Shaping a nanobody against a Tenacibaculum protein

The starting design is a nanobody aimed at a DUF6881 domain-containing protein from Tenacibaculum maritimum. Every structure here is computed, and every effect on binding is a prediction, not a measurement.

Target: MNYYKAKWLTATKEDPFRMIFEIGSDRFETRKIEFFERGLYGYAYNELEFNGTGLGTVPVPPIKEINESPEFEVEEITKSEFEFLWTLLIKNNTPNATEEDNS

Starting nanobody: QVQLVESGGGLVQPGGSLRLSCAASGFTISDRYMSWVRQAPGEGFEWVSSILRSGSTLDGDSAKGRFTTSRDDAKNTLYLQMSNLQPEDTGVYYCATSSSSGSRWRLVSWGQGTQVTVSS

In silico complex, binder last:
């Protein structure tokens, strides 16, 4: 398994501005968290989709190819870094960490 | 605005060949991560192959050694050259791309598909 974080540099307010993902040896995503404004997040694993986040249906391109675009900035992260966020947000059974009506 | 139209499907015998085309409009095909996916009757979608903006291809296990993805930037058209077709390759073939505003490796635009049937 390989682990990455990405910034979506051209994201609109409706898009996640940051995401983390796990890929298998075939480069398909196996777990993903997407981060939106105001502390909102979505996640996906297996067939589960939360808050509009879904796993990719094509392989993730080589990160060199992604980073040649002005759209994203991607770098590899450790398994421990990924698992920390996954446990904090998903294993604690917190589908949405913030309320929509807080300013 | 974004349109993808697949063509070139048909009925072939095992071992036969087909070339699928995908005419794109509303965007420049060389600016996108373009993919071929297929769906056999009663099954989910299977990724077949992709072409990167650089022109390099990524091939799925079912495509390796048999299928070649290419594009003609002047015609804004994606191709899938299929050879040594087998009954397991039967299905509807779609070309697809991610959105122009995000490459979340999710296909968000695709055509109506073209039927490929491989039977003796």
């Amino acid at each position: 398994m390989n682990y990455y974080k990405a910034k979506w540099l051209t994201a609109t307010k409706e898009d996640p501005f940051r995401m983390i993902f796990e890929i298998g040896s075939d480069r398909f995503e196996t777990r993903k968290i997407e981060f939106f404004e105001r502390g909102l997040y979505g996640y996906a694993y297996n067939e589960l989709e939360f808050n509009g986040t879904g796993l990719g249906t094509v392989p993730v391109p080589p990160i060199k190819e992604i980073n040649e675009s002005p759209e994203f900035e991607v770098e590899e992260i450790t398994k421990s870094e990924f698992e920390f966020l996954w446990t904090l947000l998903i294993k604690n059974n917190t589908p949405n960490a913030t309320e929509e009506d807080n300013s | 605005q974004v349109q993808l139209v697949e063509s070139g499907g048909g009925l072939v015998q095992p071992g036969g060949s087909l070339r699928l085309s995908c005419a794109a409009s509303g965007f420049t095909i060389s600016d996108r991560y373009m993919s071929w996916v297929r769906q056999a009757p009663g099954e989910g979608f299977e990724w077949v192959s992709s072409i990167l903006r650089s022109g390099s291809t990524l091939d799925g296990d079912s495509a390796k050694g048999r299928f070649t993805t290419s594009r003609d930037d002047a015609k804004n058209t994606l191709y899938l050259q299929m050879s040594n077709l087998q009954p397991e390759d039967t299905g509807v073939y779609y070309c697809a791309t991610s959105s122009s505003s995000g490459s979340r490796w999710r296909l968000v635009s695709w055509g109506q598909g073209t039927q490929v049937t491989v039977s003796s």

Residues are numbered sequentially along each chain, not by an antibody scheme. The nanobody's Tyr33 in CDR1 and framework Trp47 rest on the target's loop around Val58 and Pro59. CDR2 meets the target's Glu65 and Ser69, while CDR3 spans its Trp8, Glu34 and the Gly54 to Pro61 stretch. Each trial swaps nanobody residues in the baseline, the best design so far.

What happens with Gly102→Ser and Trp105→Val in CDR3? Gly102 grazes the target's Trp8, Glu71 and Phe72. Trp105 lies against its Glu29, Val60, Pro61 and Ile66, hydrogen bonding to Glu29 and the backbone at Thr57 and Val58. Computed binding goes up, and both swaps enter the baseline. Val105 nestles against the target's Glu29, Gly56, Val58 and Val60, while Ser102 makes only light contact. The nanobody's Ser103 now reaches Ile66, so the smaller valine may leave room for the loop to settle.

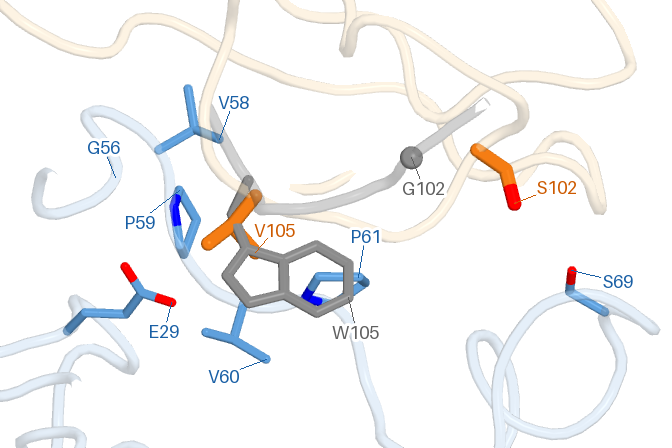
Trp105→Val and Gly102→Ser near the target's Val58, Val60 and Ser69, with old side chains gray, new ones orange and target residues blue. These views use one predicted model apiece and draw its polar contacts as dashes; the text follows the consensus of the predictions, so the two can differ.

How do Ser54→His and Arg104→Phe fare? Ser54 in CDR2 brushes the target's Glu65, while Arg104 in CDR3 leans on its Trp8 and Pro16 and forms a salt bridge with Glu34. The variant is predicted to bind more weakly. His54 adds little, and the pose shifts as Phe104 moves among the target's Phe21, Val60, Pro61, Ile66 and Phe72. That nonpolar packing apparently fails to repay the lost charge pair and Ser103's lost contacts.

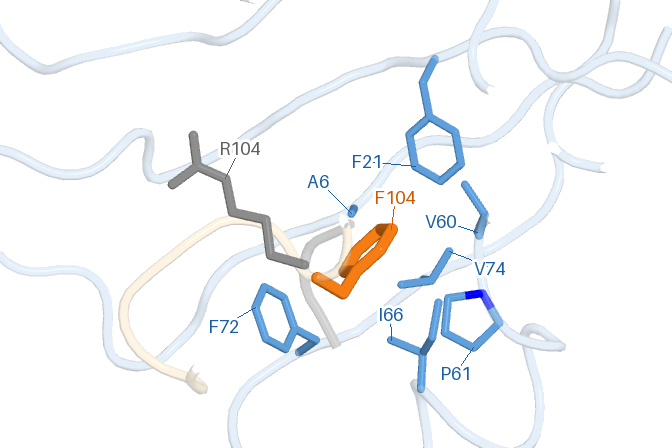
Arg104→Phe with the target's Phe21, Val60, Ile66 and Phe72.

What about Ser99→Gly and Ser103→Pro in CDR3? Ser99 skims the target's Trp8, and Ser103 sits against its Ile66 and Phe72. This is a better predicted binder and becomes the baseline. Gly99 makes no lasting contact, and Pro103 rests on Phe72. The contacts do not explain the gain, though proline may steady the loop.

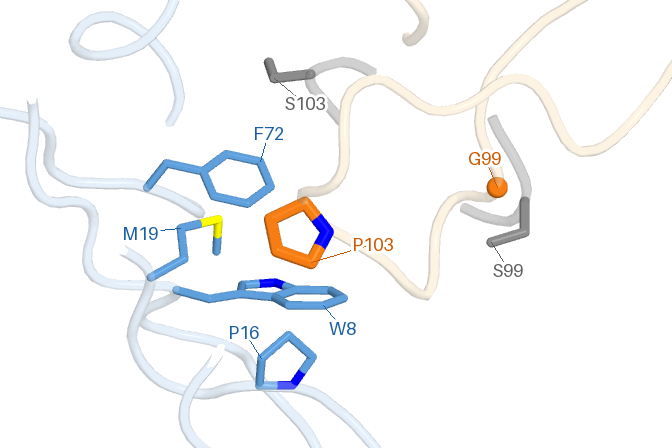
Ser103→Pro and Ser99→Gly near the target's Trp8 and Phe72, with the old binder laid onto the new pose.

Where do Ser50→Gly and Val105→Ile lead? Ser50 in CDR2 just reaches the target's Val58. Val105 fits against its Gly56, Val58 and Val60 and shares a backbone hydrogen bond with Thr57. Computed binding goes down sharply, and no reliable pose emerges. Isoleucine might crowd the site, or glycine might loosen CDR2.

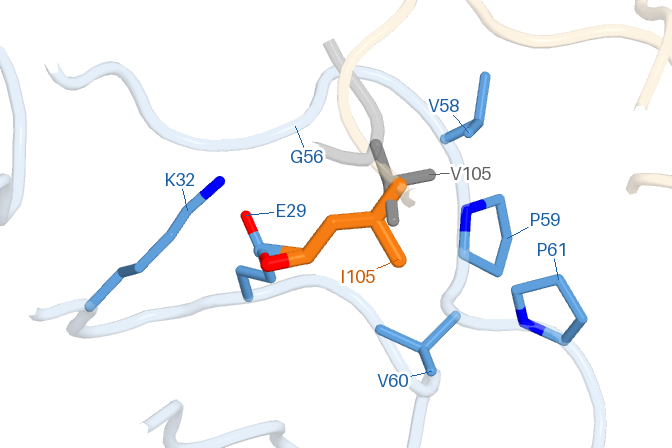
Val105→Ile with the target's Gly56, Val58 and Val60.

What comes of Ser56→Ile, Arg104→Phe, Val105→Trp and Arg106→Glu? Ser56 in CDR2 has no regular partner, and Val105 lies on the target's Val58 loop. Arg104 and Arg106 pair with its Glu34 and Glu49, respectively. The result is a poorer predicted binder in a different pose. Ile56 finds the target's Pro70, and both new aromatic rings meet Ile66 and Phe72. Glu106 pairs with the target's Lys32 but sits near Glu29 and Glu34, so repulsion may compound the loss of both arginines.

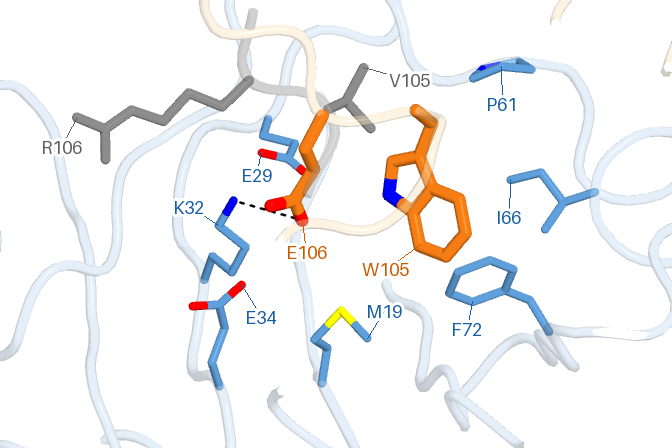
Val105→Trp and Arg106→Glu with the target's Glu29, Lys32, Glu34 and Phe72.

How does the design respond to Arg53→Leu, Ser100→Arg, Ser101→Asn and Arg104→Val? Arg53 in CDR2 rests on the target's Ser69, the two CDR3 serines make little or no contact, and Arg104 pairs with its Glu34. It is predicted to bind far more weakly, with its placement uncertain. Valine cannot form that salt bridge, which is one plausible cause.

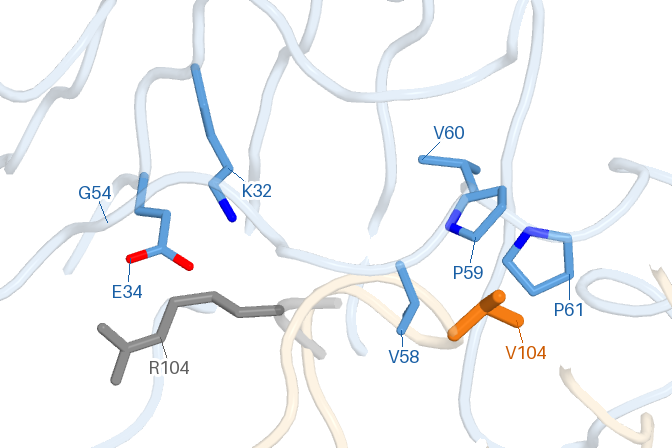
Arg104→Val with the target's Lys32 and Glu34, the variant laid onto the earlier design's pose.

What if Ser35→Ala joins Arg104→Ala? Ser35 in CDR1 lightly touches the target's Val58, and Arg104 holds its Glu34. Computed binding goes down steeply, leaving no trustworthy pose. Alanine lacks arginine's reach and charge, though the swap at 35 may also matter.

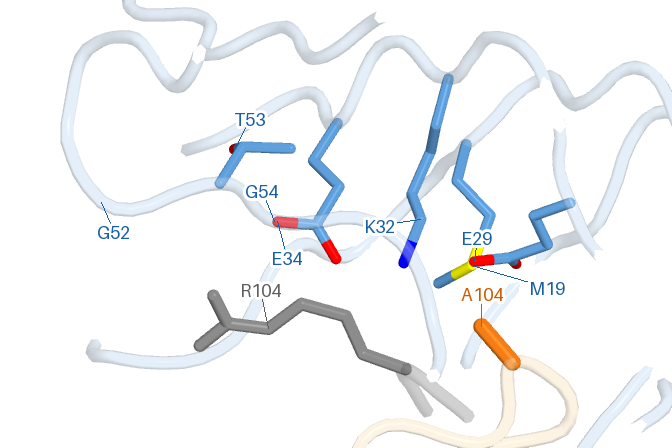
Arg104→Ala with the target's Met19, Lys32 and Glu34.

What do Ser101→Gly and Val105→Trp do? Ser101 has no stable contact, while Val105 sits on the target's Gly56, Val58 and Val60. They make a poorer predicted binder. Gly101 grazes the target's Phe72, and Trp105 keeps the backbone bond to Thr57 while reaching Glu29, Val60, Pro61 and Ile66. The large ring may suit this spot less well than valine, or glycine may make the loop too flexible.

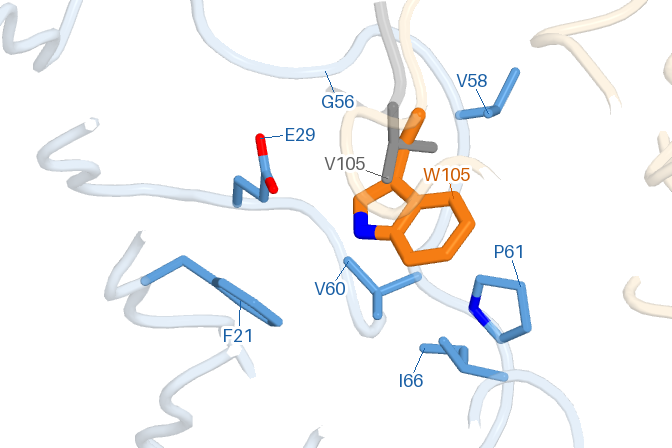
Val105→Trp with the target's Glu29, Val60, Pro61 and Ile66.

What follows from Arg53→Pro, Ser56→Gly, Ser100→Pro and Ser101→Leu? Arg53 leans on the target's Ser69 and Ser100 brushes its Trp8, while the other two lack steady partners. This version is predicted to bind more tightly, and all four swaps carry forward. Only Leu101 among them engages the target, at Pro61, Glu65 and Ile66, taking over the first two from the nanobody's Leu52. Val105 loses its backbone bond but gains Pro61. Leucine probably helps by covering nonpolar surface, although the prolines and glycine may also shape the loops.

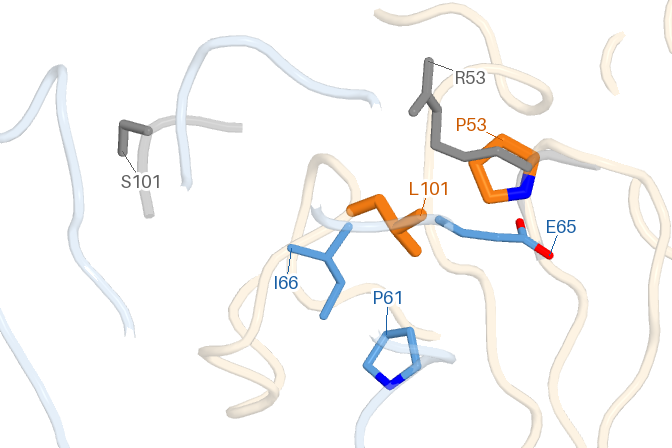
Ser101→Leu and Arg53→Pro with the target's Pro61, Glu65 and Ile66, the old binder laid onto the new pose.

How do Leu101→Phe and Ser102→Phe play out? Leu101 covers the target's Pro61, Glu65 and Ile66, and Ser102 rests on its Phe72. The design becomes a much poorer predicted binder. Phe101 finds no lasting partner, while Phe102 meets Ile66 and Phe72. The nanobody's Pro103 loses the target's Ala6, Phe21 and Ile66, suggesting that the rings push it out of its seat.

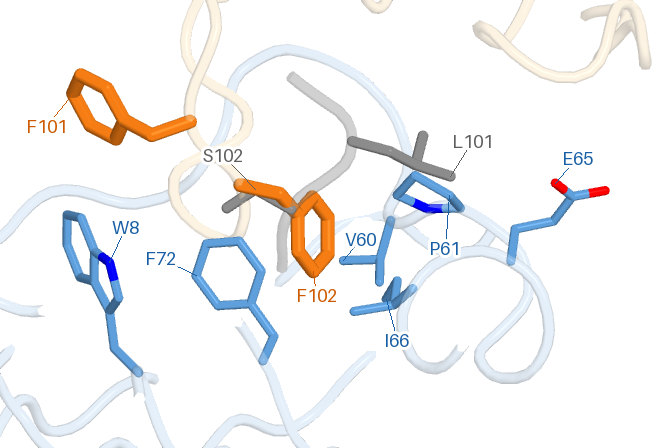
Ser102→Phe and Leu101→Phe with the target's Pro61, Ile66 and Phe72.

What is the effect of Tyr33→Val, Ser35→Ile, Leu52→Arg and Arg104→Tyr? Tyr33 lies on the target's Val58 and Pro61 and hydrogen bonds to the Pro59 backbone. Ser35 skims the target's Val58, Leu52 touches Pro62, and Arg104 meets Trp8, Pro16, Met19 and Glu34. Computed binding goes down heavily, with no dependable pose. Removing polar anchors from both CDR1 and CDR3 may be responsible.

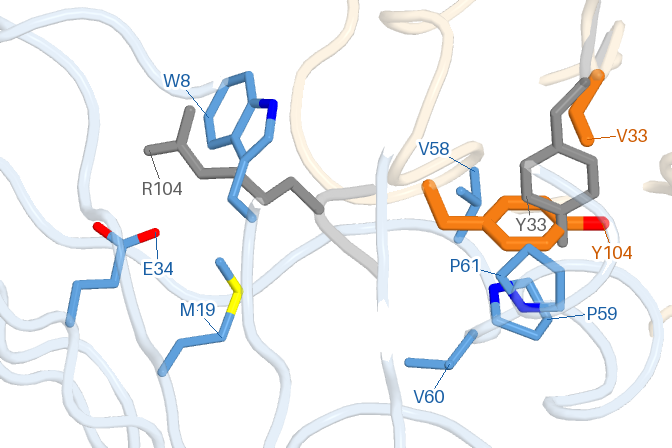
Arg104→Tyr and Tyr33→Val near the target's Glu34 and Pro59, with the variant laid onto the earlier design's pose.

What about Leu101→Ser, Ser102→Gly, Pro103→Asn and Val105→Trp? These CDR3 residues cover the target's Val58 to Ile66 region and Phe72, with Pro103 also reaching Ala6, Met19 and Phe21. The variant is predicted to bind much more weakly and cannot be placed with confidence. Polar side chains at 101 and 103 likely suit this oily patch poorly, and tryptophan may crowd it.

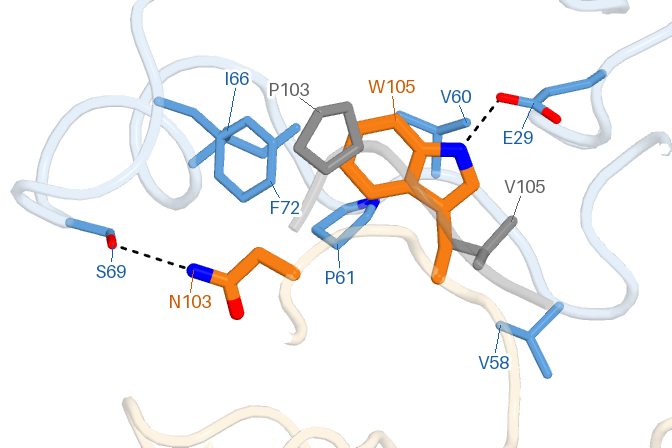
Val105→Trp and Pro103→Asn with the target's Val60, Ile66 and Phe72.

How do Tyr33→Val and Ser54→Lys compare with the baseline? Tyr33 grips the target's Val58 to Pro61 loop, and Ser54 hydrogen bonds to its Glu65. Computed binding goes down. Val33 only brushes Pro61, while Lys54 forms a salt bridge with the target's Glu68. The new pair seemingly cannot make up for the lost ring and hydrogen bonds.

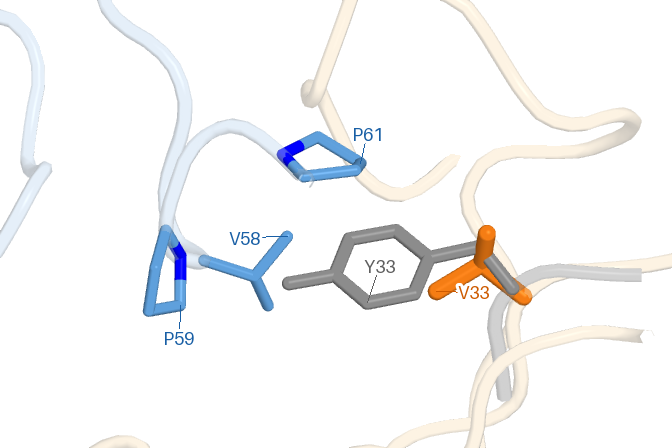
Tyr33→Val with the target's Val58, Pro59 and Pro61.

What results from Tyr33→Val, Arg104→Trp, Val105→Arg and Leu107→Asn? Tyr33, Val105 and Leu107 all press on the target's Val58, while Arg104 pairs with its Glu34. This is a far poorer predicted binder, without a credible pose. The swaps plausibly strip nonpolar cover from Val58 while moving the positive charge away from its partner.

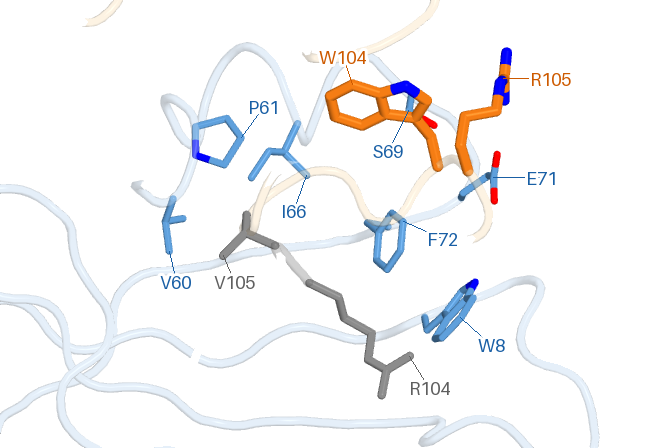
Arg104→Trp and Val105→Arg with the target's Trp8, Val60 and Phe72, the variant laid onto the earlier design's pose.

What happens under Tyr33→Phe and Arg104→Thr? Tyr33 bonds to the target's Pro59 backbone, and Arg104 stretches over its Trp8, Pro16 and Met19 to Glu34. The design is predicted to bind far more weakly. Phe33 still covers Val58 and Pro61 but lacks the bonding hydroxyl. Thr104 keeps Met19 and makes a backbone hydrogen bond to the target's Lys32. The missing salt bridge, hydroxyl and packing on Trp8 could all contribute.

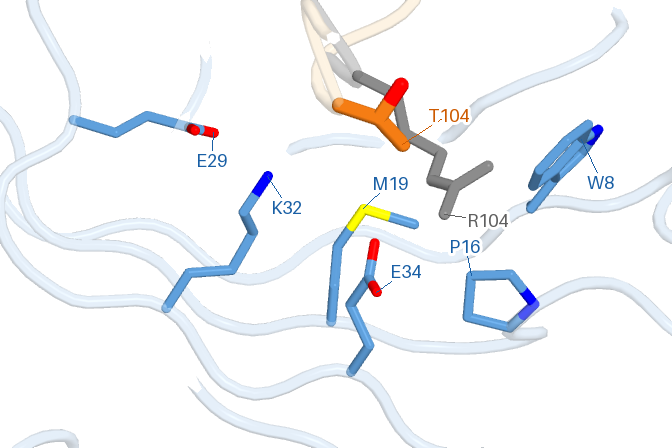
Arg104→Thr with the target's Trp8, Met19, Lys32 and Glu34.

Where do Ser35→Met, Leu101→Val, Arg104→Lys and Arg106→Leu leave the design? Ser35 grazes the target's Val58, Leu101 covers its Pro61, Glu65 and Ile66, and the arginines pair with Glu34 and Glu49. Computed binding goes down markedly, and the pose is unresolved. Lysine keeps a charge at 104, but leucine removes one at 106, and no single cause can be picked out.

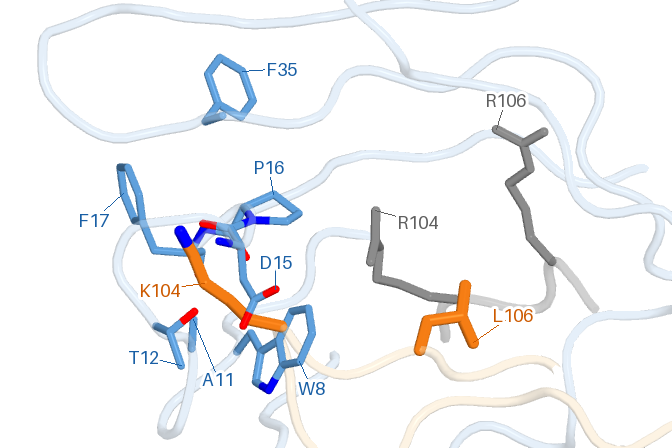
Arg106→Leu and Arg104→Lys with the target's Trp8, Pro16 and Phe35, the variant laid onto the earlier design's pose.

The best design overall carries Arg53→Pro, Ser56→Gly, Ser99→Gly, Ser100→Pro, Ser101→Leu, Gly102→Ser, Ser103→Pro and Trp105→Val. It is a far better predicted binder than the start, with moderate confidence in its modelled interface.

Final nanobody: QVQLVESGGGLVQPGGSLRLSCAASGFTISDRYMSWVRQAPGEGFEWVSSILPSGGTLDGDSAKGRFTTSRDDAKNTLYLQMSNLQPEDTGVYYCATSGPLSPRVRLVSWGQGTQVTVSS

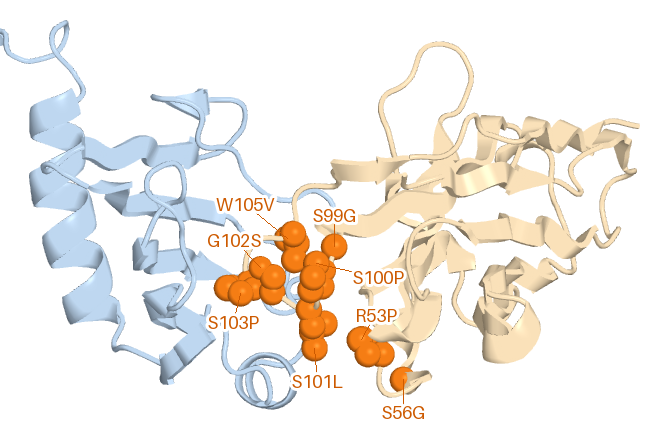
The final complex, with the target pale blue, the nanobody pale orange and side chains that differ from the start as orange spheres.

So what does this target want from a binder? The predictions favor modest nonpolar side chains in CDR3: Leu101 against the target's Pro61 and Ile66, Pro103 among its Ala6, Met19, Phe21 and Phe72, and Val105 on its Val58 and Val60. Around these, they favor arginines at 104 and 106 facing the target's Glu34 and Glu49. The nanobody's Tyr33 supplies both a ring and a hydroxyl for the Pro59 loop, its Trp47 and Leu107 help cover the target's Val58, and its Ser54 bonds to Glu65.

Every variant that replaces Arg104 or Tyr33 is predicted to bind more weakly, although swaps always come in groups, so individual roles remain inferences. The predictions argue against giving up either residue, crowding positions 101, 102 and 105 with aromatic rings, putting polar side chains at 101 and 103, or placing a negative charge at 106.